# Antibody mutations at an acidic loop and helix of PRTRC system protein C

This site on PRTRC system protein C from Chloroflexota posed a mixed chemical problem. An antibody Fv had to accommodate a strand, an acidic loop whose charges are costly to remove from water, and a helix bearing both hydrophobic and polar side chains. All structures and binding effects came from computational models of the interface, not from measurement.

Target sequence: MTERTNDTQPRIFKTGSTTITEDESTSGLTAEQVRDVLKYQFPEVANATINTRTTHDGQEIIEFLPKPGRKG

Starting Fv: VH: QVQLQESGPGLVKPSQTLSLTCSFSGFSISTPNYGYGWIRQPSGKGLEWLAYIDSDDNTAYNPSLKSRLTISKDTSKNQVSLKITSVTAADTAVYFCARTLLGLSSYWGQGTLVTVSS VL: DIQMTQSTSSLSASVGDRVTITCRASQRIDDAVAWYQQKPGKAVKLLIYYGKYVFSGVPSRFSGSGSGTDYTLTISSLQQEDFATYFCQQLLSLPRTFGQGTKLEIK

Modelled complex:
């Protein structure tokens, strides 16, 4: 976990070409809970693979990678 | 700290156009992925969703009032506006603006009363 | 339009009571619901969203539950400051319709 630079720095959510900076409605949610909320606007993320990465300045980026119709 | 403040005329005569403005402080309405809505409440009654505009200027309106409503943004003034044409006594209400993200109206103004009276 | 029905328009209870307020949608909304608190002369406050998530700063005595068409807001131990009107709102489709409201009166 990156050290305390911008401890309250909002996370970034990415799905397809859409990038959302979170506000208080998501700030206490896990990535899986955020997926639950996002699915109402972006139905394709309901079963998405979740990838988390952190930038060098400590900003957390959560990517929701939808599972297309291809089998594993 | 995000704050929203509605302003309106207080009193409007029937058949006139009602104009309302929501001013934002602590937040820029040019911020991507946010939306802005208007909700009203007649005295002693429930809340009625009226209109919505997003950061890309996509709009939606309550179909029961459809052609009478116009929502707009002025990013240089950091304001969202609502116009209601051809008002009647049924349009007497407290009018609220709200900011939305992911469909949620998490920040509301305190409301402004508009009375339509001959 | 999806209709939201709060069948109880007012409810009286005492401090310390467990209170439930119900909301029914005219079709399945599958947790796409929010709950709001309104006090006279004050900005409306979001309490619960998407059926069960508690908004930042909302006391833990507030919770949401339900599924399909039937949803409930619960206050586990009523406090004096909880005197207010409570609204549900569906979040599935436009227009984002509200329930009629339930006024909670404290004896």
């Amino acid at each position: 976990m990156t050290e305390r630079t911008n401890d309250t720095q909002p996370r970034i959510f990415k799905t397809g070409s859409t990038t959302i900076t979170e506000d208080e409605s998501t700030s206490g949610l896990t990535a899986e809970q955020v997926r639950d909320v996002l699915k109402y606007q972006f139905p394709e993320v309901a079963n998405a693979t979740i990838n988390t990465r952190t930038t060098h300045d400590g900003q957390e980026i959560i990517e929701f990678l939808p599972k297309p119709g291809r089998k594993g | 700290q995000v704050q929203l403040q509605e302003s309106g005329p207080g009193l409007v005569k029937p058949s006139q156009t009602l104009s309302l403005t929501c001013s934002f402080s602590g937040f820029s309405i040019s911020t991507p992925n946010y939306g802005y809505g208007w909700i009203r409440q007649p005295s002693g009654k429930g809340l009625e969703w009226l209109a919505y505009i997003d950061s890309d200027d996509n709009t939606a309106y309550n179909p029961s009032l459809k052609s009478r409503l116009t929502i707009s943004k002025d990013t240089s003034k950091n304001q969202v506006s609502l116009k209601i044409t051809s008002v009647t006594a049924a349009d007497t209400a407290v009018y609220f603006c709200a900011r939305t993200l992911l469909g949620l109206s998490s920040y509301w103004g305190q409301g402004t009363l508009v009375t339509v009276s001959s | 339009d999806i209709q939201m029905t709060q069948s109880t328009s007012s409810l009286s209870a005492s401090v310390g009571d467990r209170v439930t307020i119900t909301c029914r949608a005219s079709q399945r909304i599958d947790d796409a619901v929010a709950w709001y608190q309104q006090k006279p002369g004050k900005a409306v406050k979001l309490l619960i969203y998407y059926g069960k998530y508690v908004f930042s700063g909302v006391p833990s005595r507030f919770s949401g539950s339900g599924s399909g068409t039937d949803y409930t807001l619960t206050i586990s131990s009523l406090q004096q400051e909880d005197f207010a009107t409570y609204f549900c709102q569906q979040l599935l489709s436009l227009p984002r319709t509200f329930g009629q409201g339930t006024k909670l009166e404290i004896k």

Numbering is sequential along each chain, and antibody residues are labelled heavy or light. Each design was built on the incumbent, the best design up to that point.

## Heavy R99H/light F55L

Heavy Arg99 formed a salt bridge with target Asp23, and light Phe55 lay against target Glu24 and Ser25. The double mutant underperformed in silico and was dropped. It could not be placed reliably. Histidine is shorter than arginine and mostly neutral, so it may have given up the salt bridge.

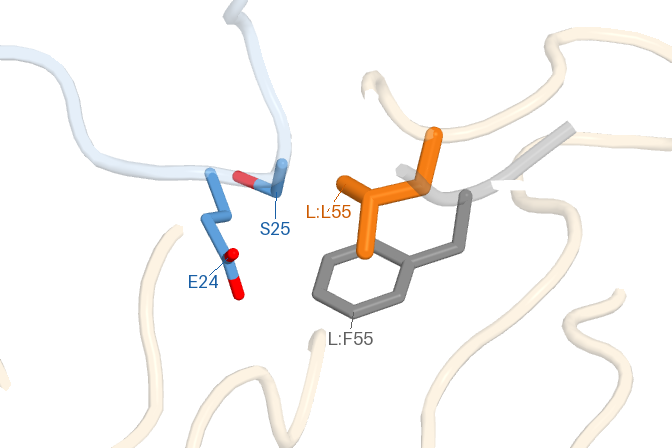
Light F55L is shown with the old side chain in gray, the new one in orange, and target Glu24 and Ser25 in blue. Only one of the repeated predictions is pictured each time, with dashes for its possible hydrogen bonds; the discussion ignores those that don't recur across predictions.

## Heavy G103L

Heavy Gly103, in CDR-H3, had no consistent contact with the target. Predicted binding improved with leucine, and this design became the incumbent. The new side chain only grazed target Tyr40 and Gln41, so restricting a flexible loop may have mattered alongside packing.

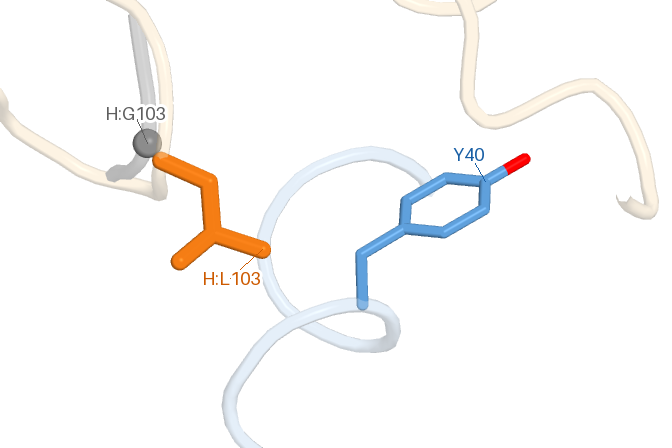
Heavy G103L is shown beside target Tyr40.

## Light Y53K/F55Y

Light Tyr53 rested on target Leu29, Gln33 and Val37 and hydrogen-bonded to Asp36, while light Phe55 met the acidic loop. Predicted affinity decreased sharply, and the incumbent stayed. No dependable pose emerged, but lysine probably could not replace the ring's broad contact with the helix.

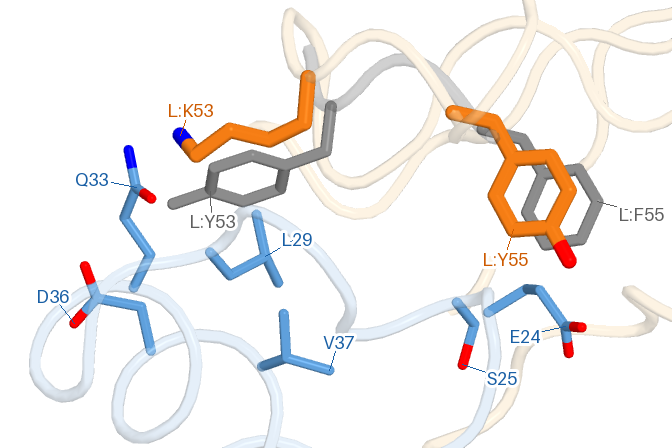
Light Y53K/F55Y is shown with target Glu24, Ser25, Leu29, Gln33, Asp36 and Val37.

## Heavy S105A/light D31N

Heavy Ser105 made no lasting target contact, and light Asp31 only brushed target Tyr40. This design outperformed the incumbent in silico, and both mutations were carried forward. Contacts at both positions were unchanged and did not explain the gain. Removing a negative charge near an acidic site might have helped, but neither mutation was tested alone.

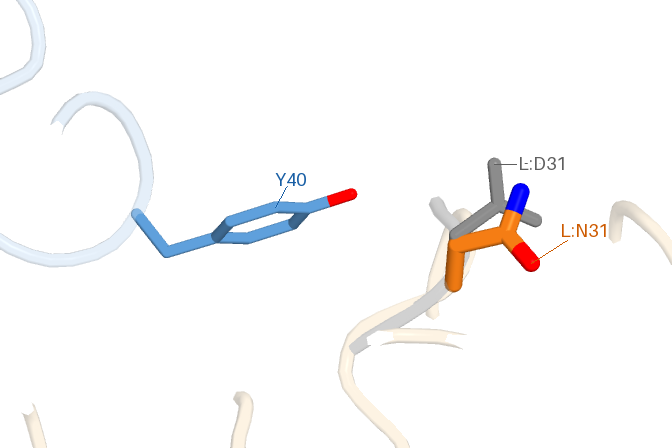
Light D31N is shown near target Tyr40.

## Light Y53W

Light Tyr53 combined packing around target Val37 with its hydrogen bond to target Asp36. With tryptophan there, the Fv was predicted to bind much more weakly and was discarded. Its placement was uncertain. The larger ring, which lacks a hydroxyl, may have fitted poorly against the helix.

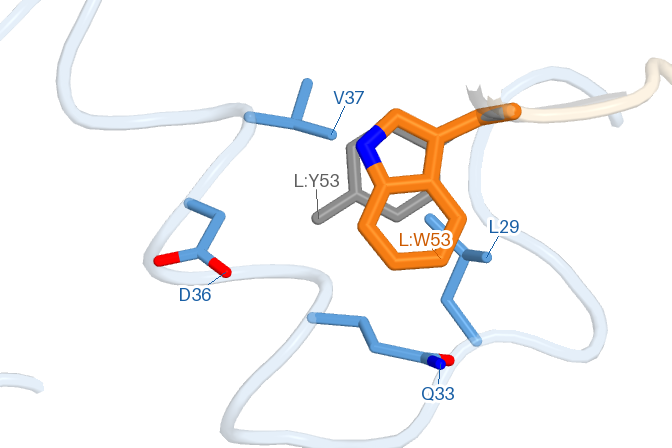
Light Y53W is shown among target Leu29, Gln33, Asp36 and Val37.

## Light S56T

Light Ser56, in CDR-L2, touched target Glu24. Threonine left predicted binding essentially unchanged and was not adopted. It kept that contact and added a hydrogen bond to the same residue's backbone, which perhaps only replaced a bond to water.

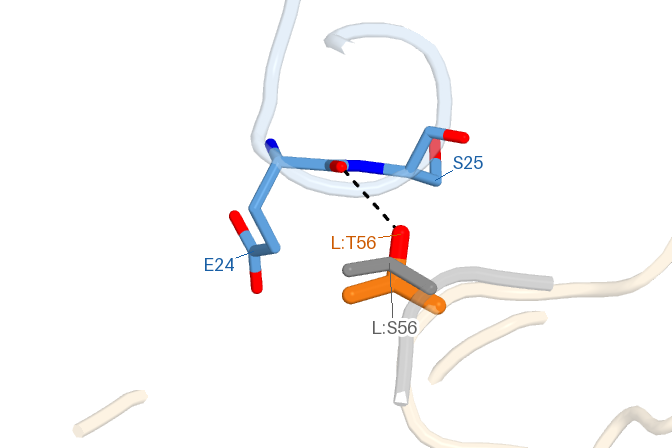
Light S56T is shown with target Glu24 and Ser25.

## Light A32W

The methyl group of light Ala32, in CDR-L1, sat against target Tyr40. The tryptophan design fell far below the incumbent in predicted affinity. Modelling found no convincing arrangement, plausibly because the indole needed space occupied by the target's ring.

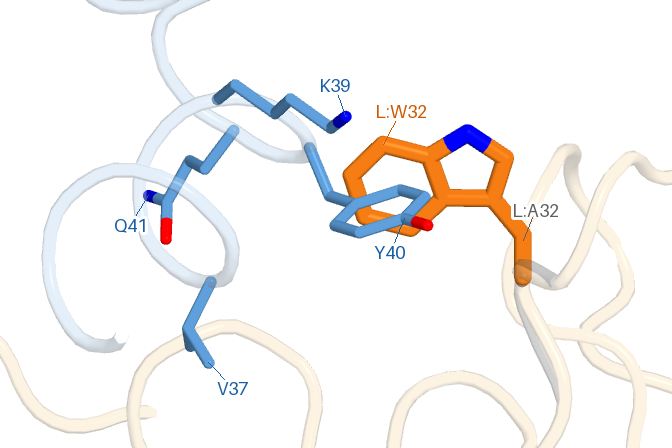
Light A32W is overlaid on the earlier design's pose, with target Val37, Lys39, Tyr40 and Gln41.

## Heavy Y34K/light A32L

Heavy Tyr34 made marginal contact with target Asp23, while light Ala32 abutted target Tyr40. Predicted binding was greatly reduced, and neither mutation was kept. Without a trustworthy pose, any pairing of lysine with the acid was unknown. Leucine may have crowded the helix, although losing the heavy-chain ring could also have contributed.

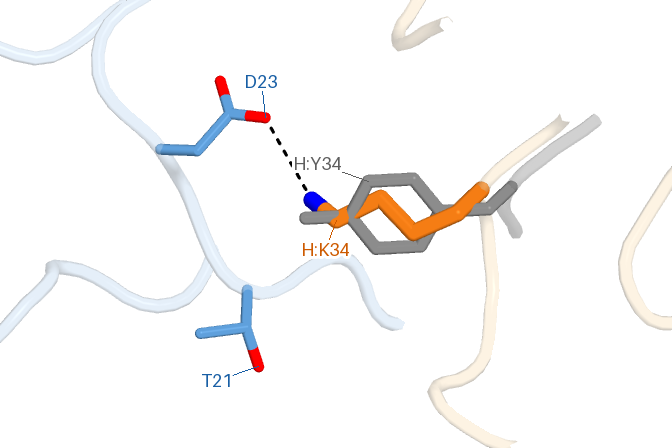
Heavy Y34K is shown near target Thr21 and Asp23.

## Light F55Y

Light Phe55 covered target Glu24 and Ser25. Tyrosine performed about equally in silico, so phenylalanine stayed. The new ring preserved the packing and hydrogen-bonded to target Glu24 without evident benefit. This tolerance pointed to lysine as the likelier problem in light Y53K/F55Y.

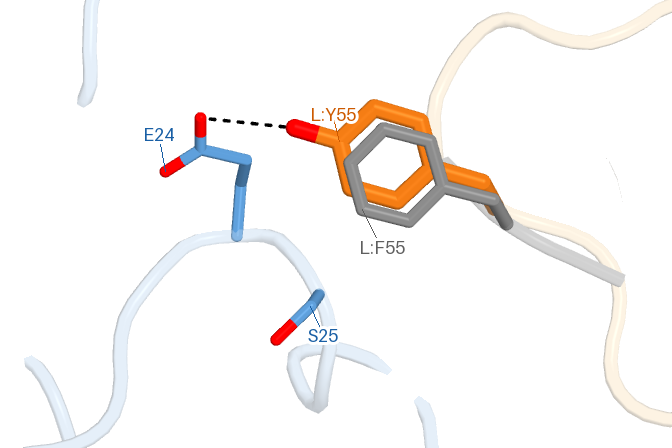
Light F55Y is shown against target Glu24 and Ser25.

## Light N31D/F55W

Light Asn31 skimmed target Tyr40, and light Phe55 leaned on target Glu24 and Ser25. Restoring the aspartate while enlarging the ring decreased predicted affinity steeply, and the incumbent stood. Those contacts persisted, and the backbone of heavy Leu102 even gained a hydrogen bond to target Gln41, so contacts did not account for the loss. Charge repulsion, strain from tryptophan, or both might have been responsible.

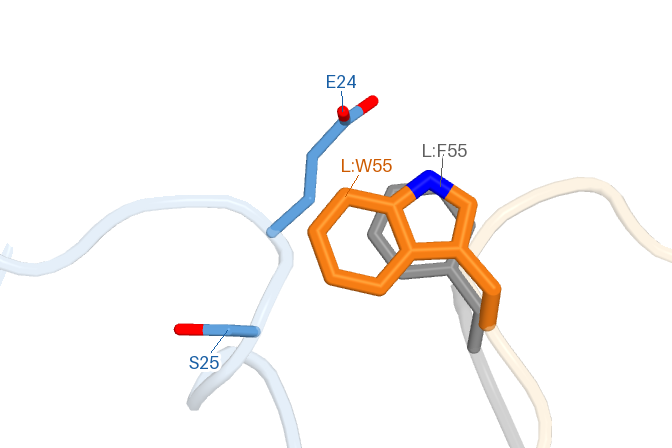
Light F55W is shown beside target Glu24 and Ser25.

## Light F55L

Leucine replaced the light Phe55 ring that contacted target Glu24 and Ser25. Predicted affinity held roughly level, and the incumbent was retained. Light Leu55 and Ser56 both lost contact with target Glu24. In possible compensation, heavy Leu101 reached target Glu22 and heavy Ser106 hydrogen-bonded to target Asp23. The result implicated heavy R99H in the first design's loss, though the backgrounds differed.

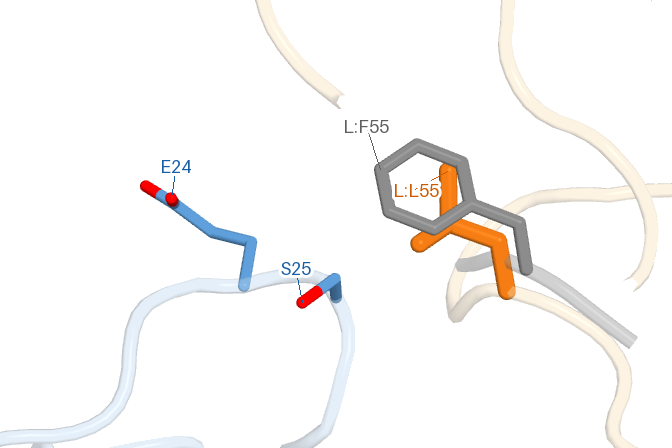
Light F55L is shown with target Glu24 and Ser25.

## Light A32V

Light Ala32, next to target Tyr40, was enlarged to valine. The design underperformed by a wide margin in silico and was set aside. Like the tryptophan and leucine variants, it yielded no reliable pose, suggesting that even a small branched side chain exceeded the available room.

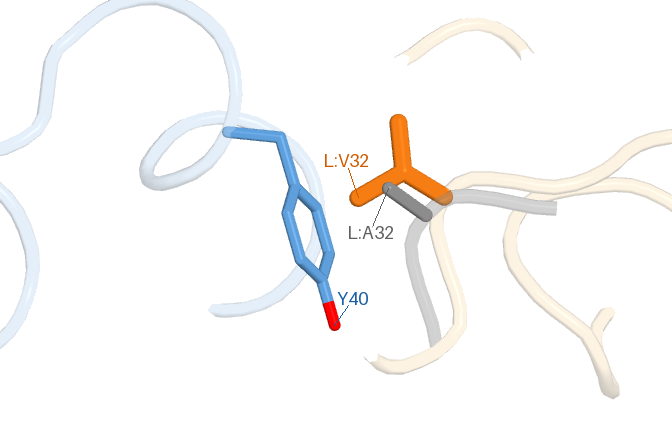
Light A32V is shown next to target Tyr40.

## Light Y50W/Y53I

Light Tyr50 lay on target Val37 and Tyr40, while light Tyr53 covered the adjoining surface and bonded to target Asp36. The mutant was predicted to bind far more weakly, so both tyrosines remained. Its geometry was unresolved. Isoleucine could not supply the side-chain hydrogen bond and tryptophan may have been too bulky, but their effects were not separable.

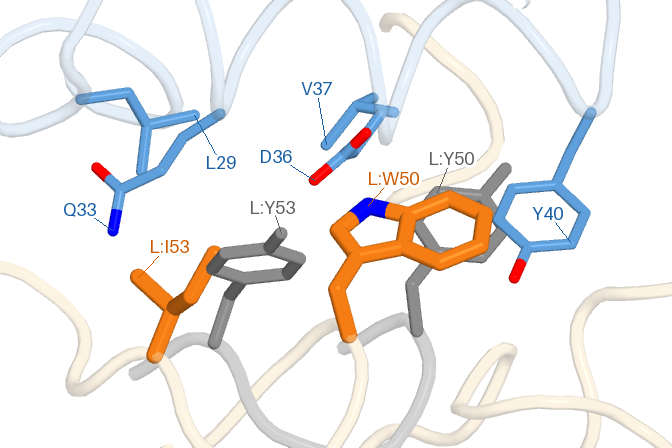
Light Y50W/Y53I is shown with target Leu29, Gln33, Asp36, Val37 and Tyr40.

## Heavy N33F/L104Q

Heavy Asn33 hydrogen-bonded to the backbone of target Thr19 and contacted Ile20, whereas heavy Leu104 scarcely reached target Ser25. A large decrease in predicted affinity followed, leaving the incumbent in place. The complex could not be modelled with confidence. Phenylalanine presumably forfeited the bond to the strand, though glutamine might also have disturbed CDR-H3.

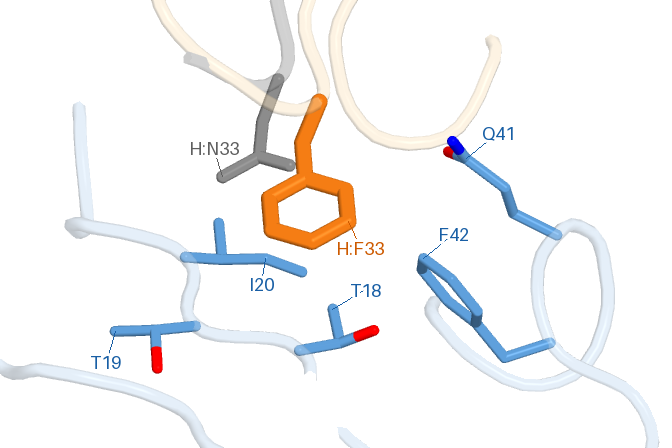
Heavy N33F is shown with target Thr18, Thr19, Ile20, Gln41 and Phe42.

## Heavy L101R/light S56Y

Heavy Leu101 set a nonpolar side chain against target Asp23, and light Ser56 touched target Glu24. This design was predicted to bind more tightly and became the incumbent. Heavy Arg101 formed a salt bridge with target Asp23 and a hydrogen bond to the backbone of Thr21, while light Tyr56 stayed on target Glu24.

Elsewhere, heavy Tyr34 gained packing and a hydrogen bond with target Asp23, light Tyr49 reached target Val37, and heavy Leu102 left target Leu38. Giving the acid a complementary charge seemed the likeliest source of the gain.

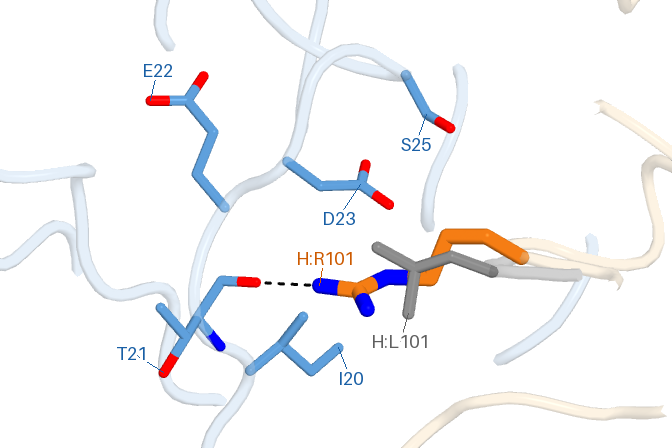
Heavy L101R is shown with target Ile20, Thr21, Glu22, Asp23 and Ser25.

## Light Y56S

Light Tyr56, resting on target Glu24, was returned to serine. Predicted binding was about the same, and the incumbent kept its tyrosine. Serine maintained the contact, although heavy Tyr34 lost its packing against target Asp23. The reversion indicated that heavy L101R had supplied most of the preceding improvement.

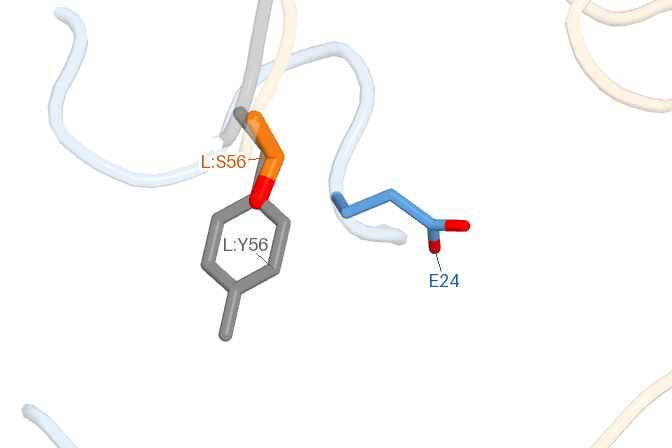
Light Y56S is shown beside target Glu24.

## Heavy L101R/G103L/S105A with light D31N/S56Y

The best design overall carried these five mutations. It far outperformed the starting Fv in silico, and its interface was modelled with moderate confidence.

Final Fv: VH: QVQLQESGPGLVKPSQTLSLTCSFSGFSISTPNYGYGWIRQPSGKGLEWLAYIDSDDNTAYNPSLKSRLTISKDTSKNQVSLKITSVTAADTAVYFCARTRLLLASYWGQGTLVTVSS VL: DIQMTQSTSSLSASVGDRVTITCRASQRIDNAVAWYQQKPGKAVKLLIYYGKYVFYGVPSRFSGSGSGTDYTLTISSLQQEDFATYFCQQLLSLPRTFGQGTKLEIK

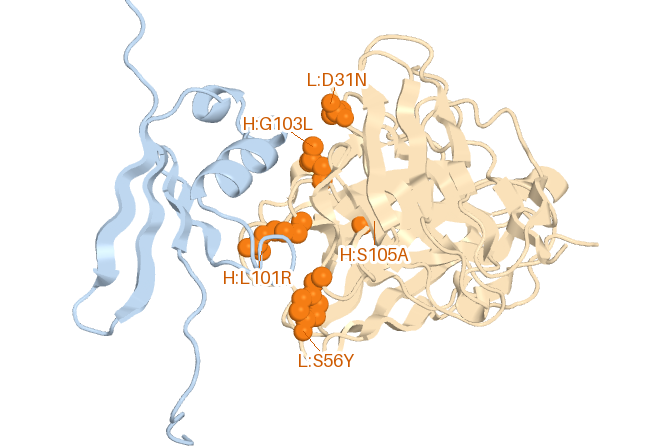
The final complex is shown with the target in pale blue, the Fv in pale orange, and side chains differing from the start as orange spheres.

## What the predictions favored

At the acidic loop, the predictions favored long, positively charged side chains supported by tyrosines. Heavy Arg99 paired with target Asp23 and Glu24, heavy Arg101 and Tyr34 engaged target Asp23, and heavy Tyr107 hydrogen-bonded to target Glu24. At the strand, they were consistent with keeping a small hydrogen-bonding residue such as heavy Asn33.

At the helix, they favored compact light Ala32 against target Tyr40, light Tyr53 for both packing and bonding to target Asp36, and leucine over glycine at heavy 103, beside target Gln41. Light Tyr49 and Tyr50 also covered this surface, though neither was tested alone.

Light 55 tolerated phenylalanine, tyrosine or leucine, and light 56 tolerated serine, threonine or tyrosine. Extra hydrogen bonds there brought no predicted benefit. The clearest changes to avoid were enlarging light Ala32 and replacing light Tyr53, followed by removing the charge of heavy Arg99. Light N31D/F55W and heavy N33F/L104Q were also strongly disfavored, but were assessed only as pairs.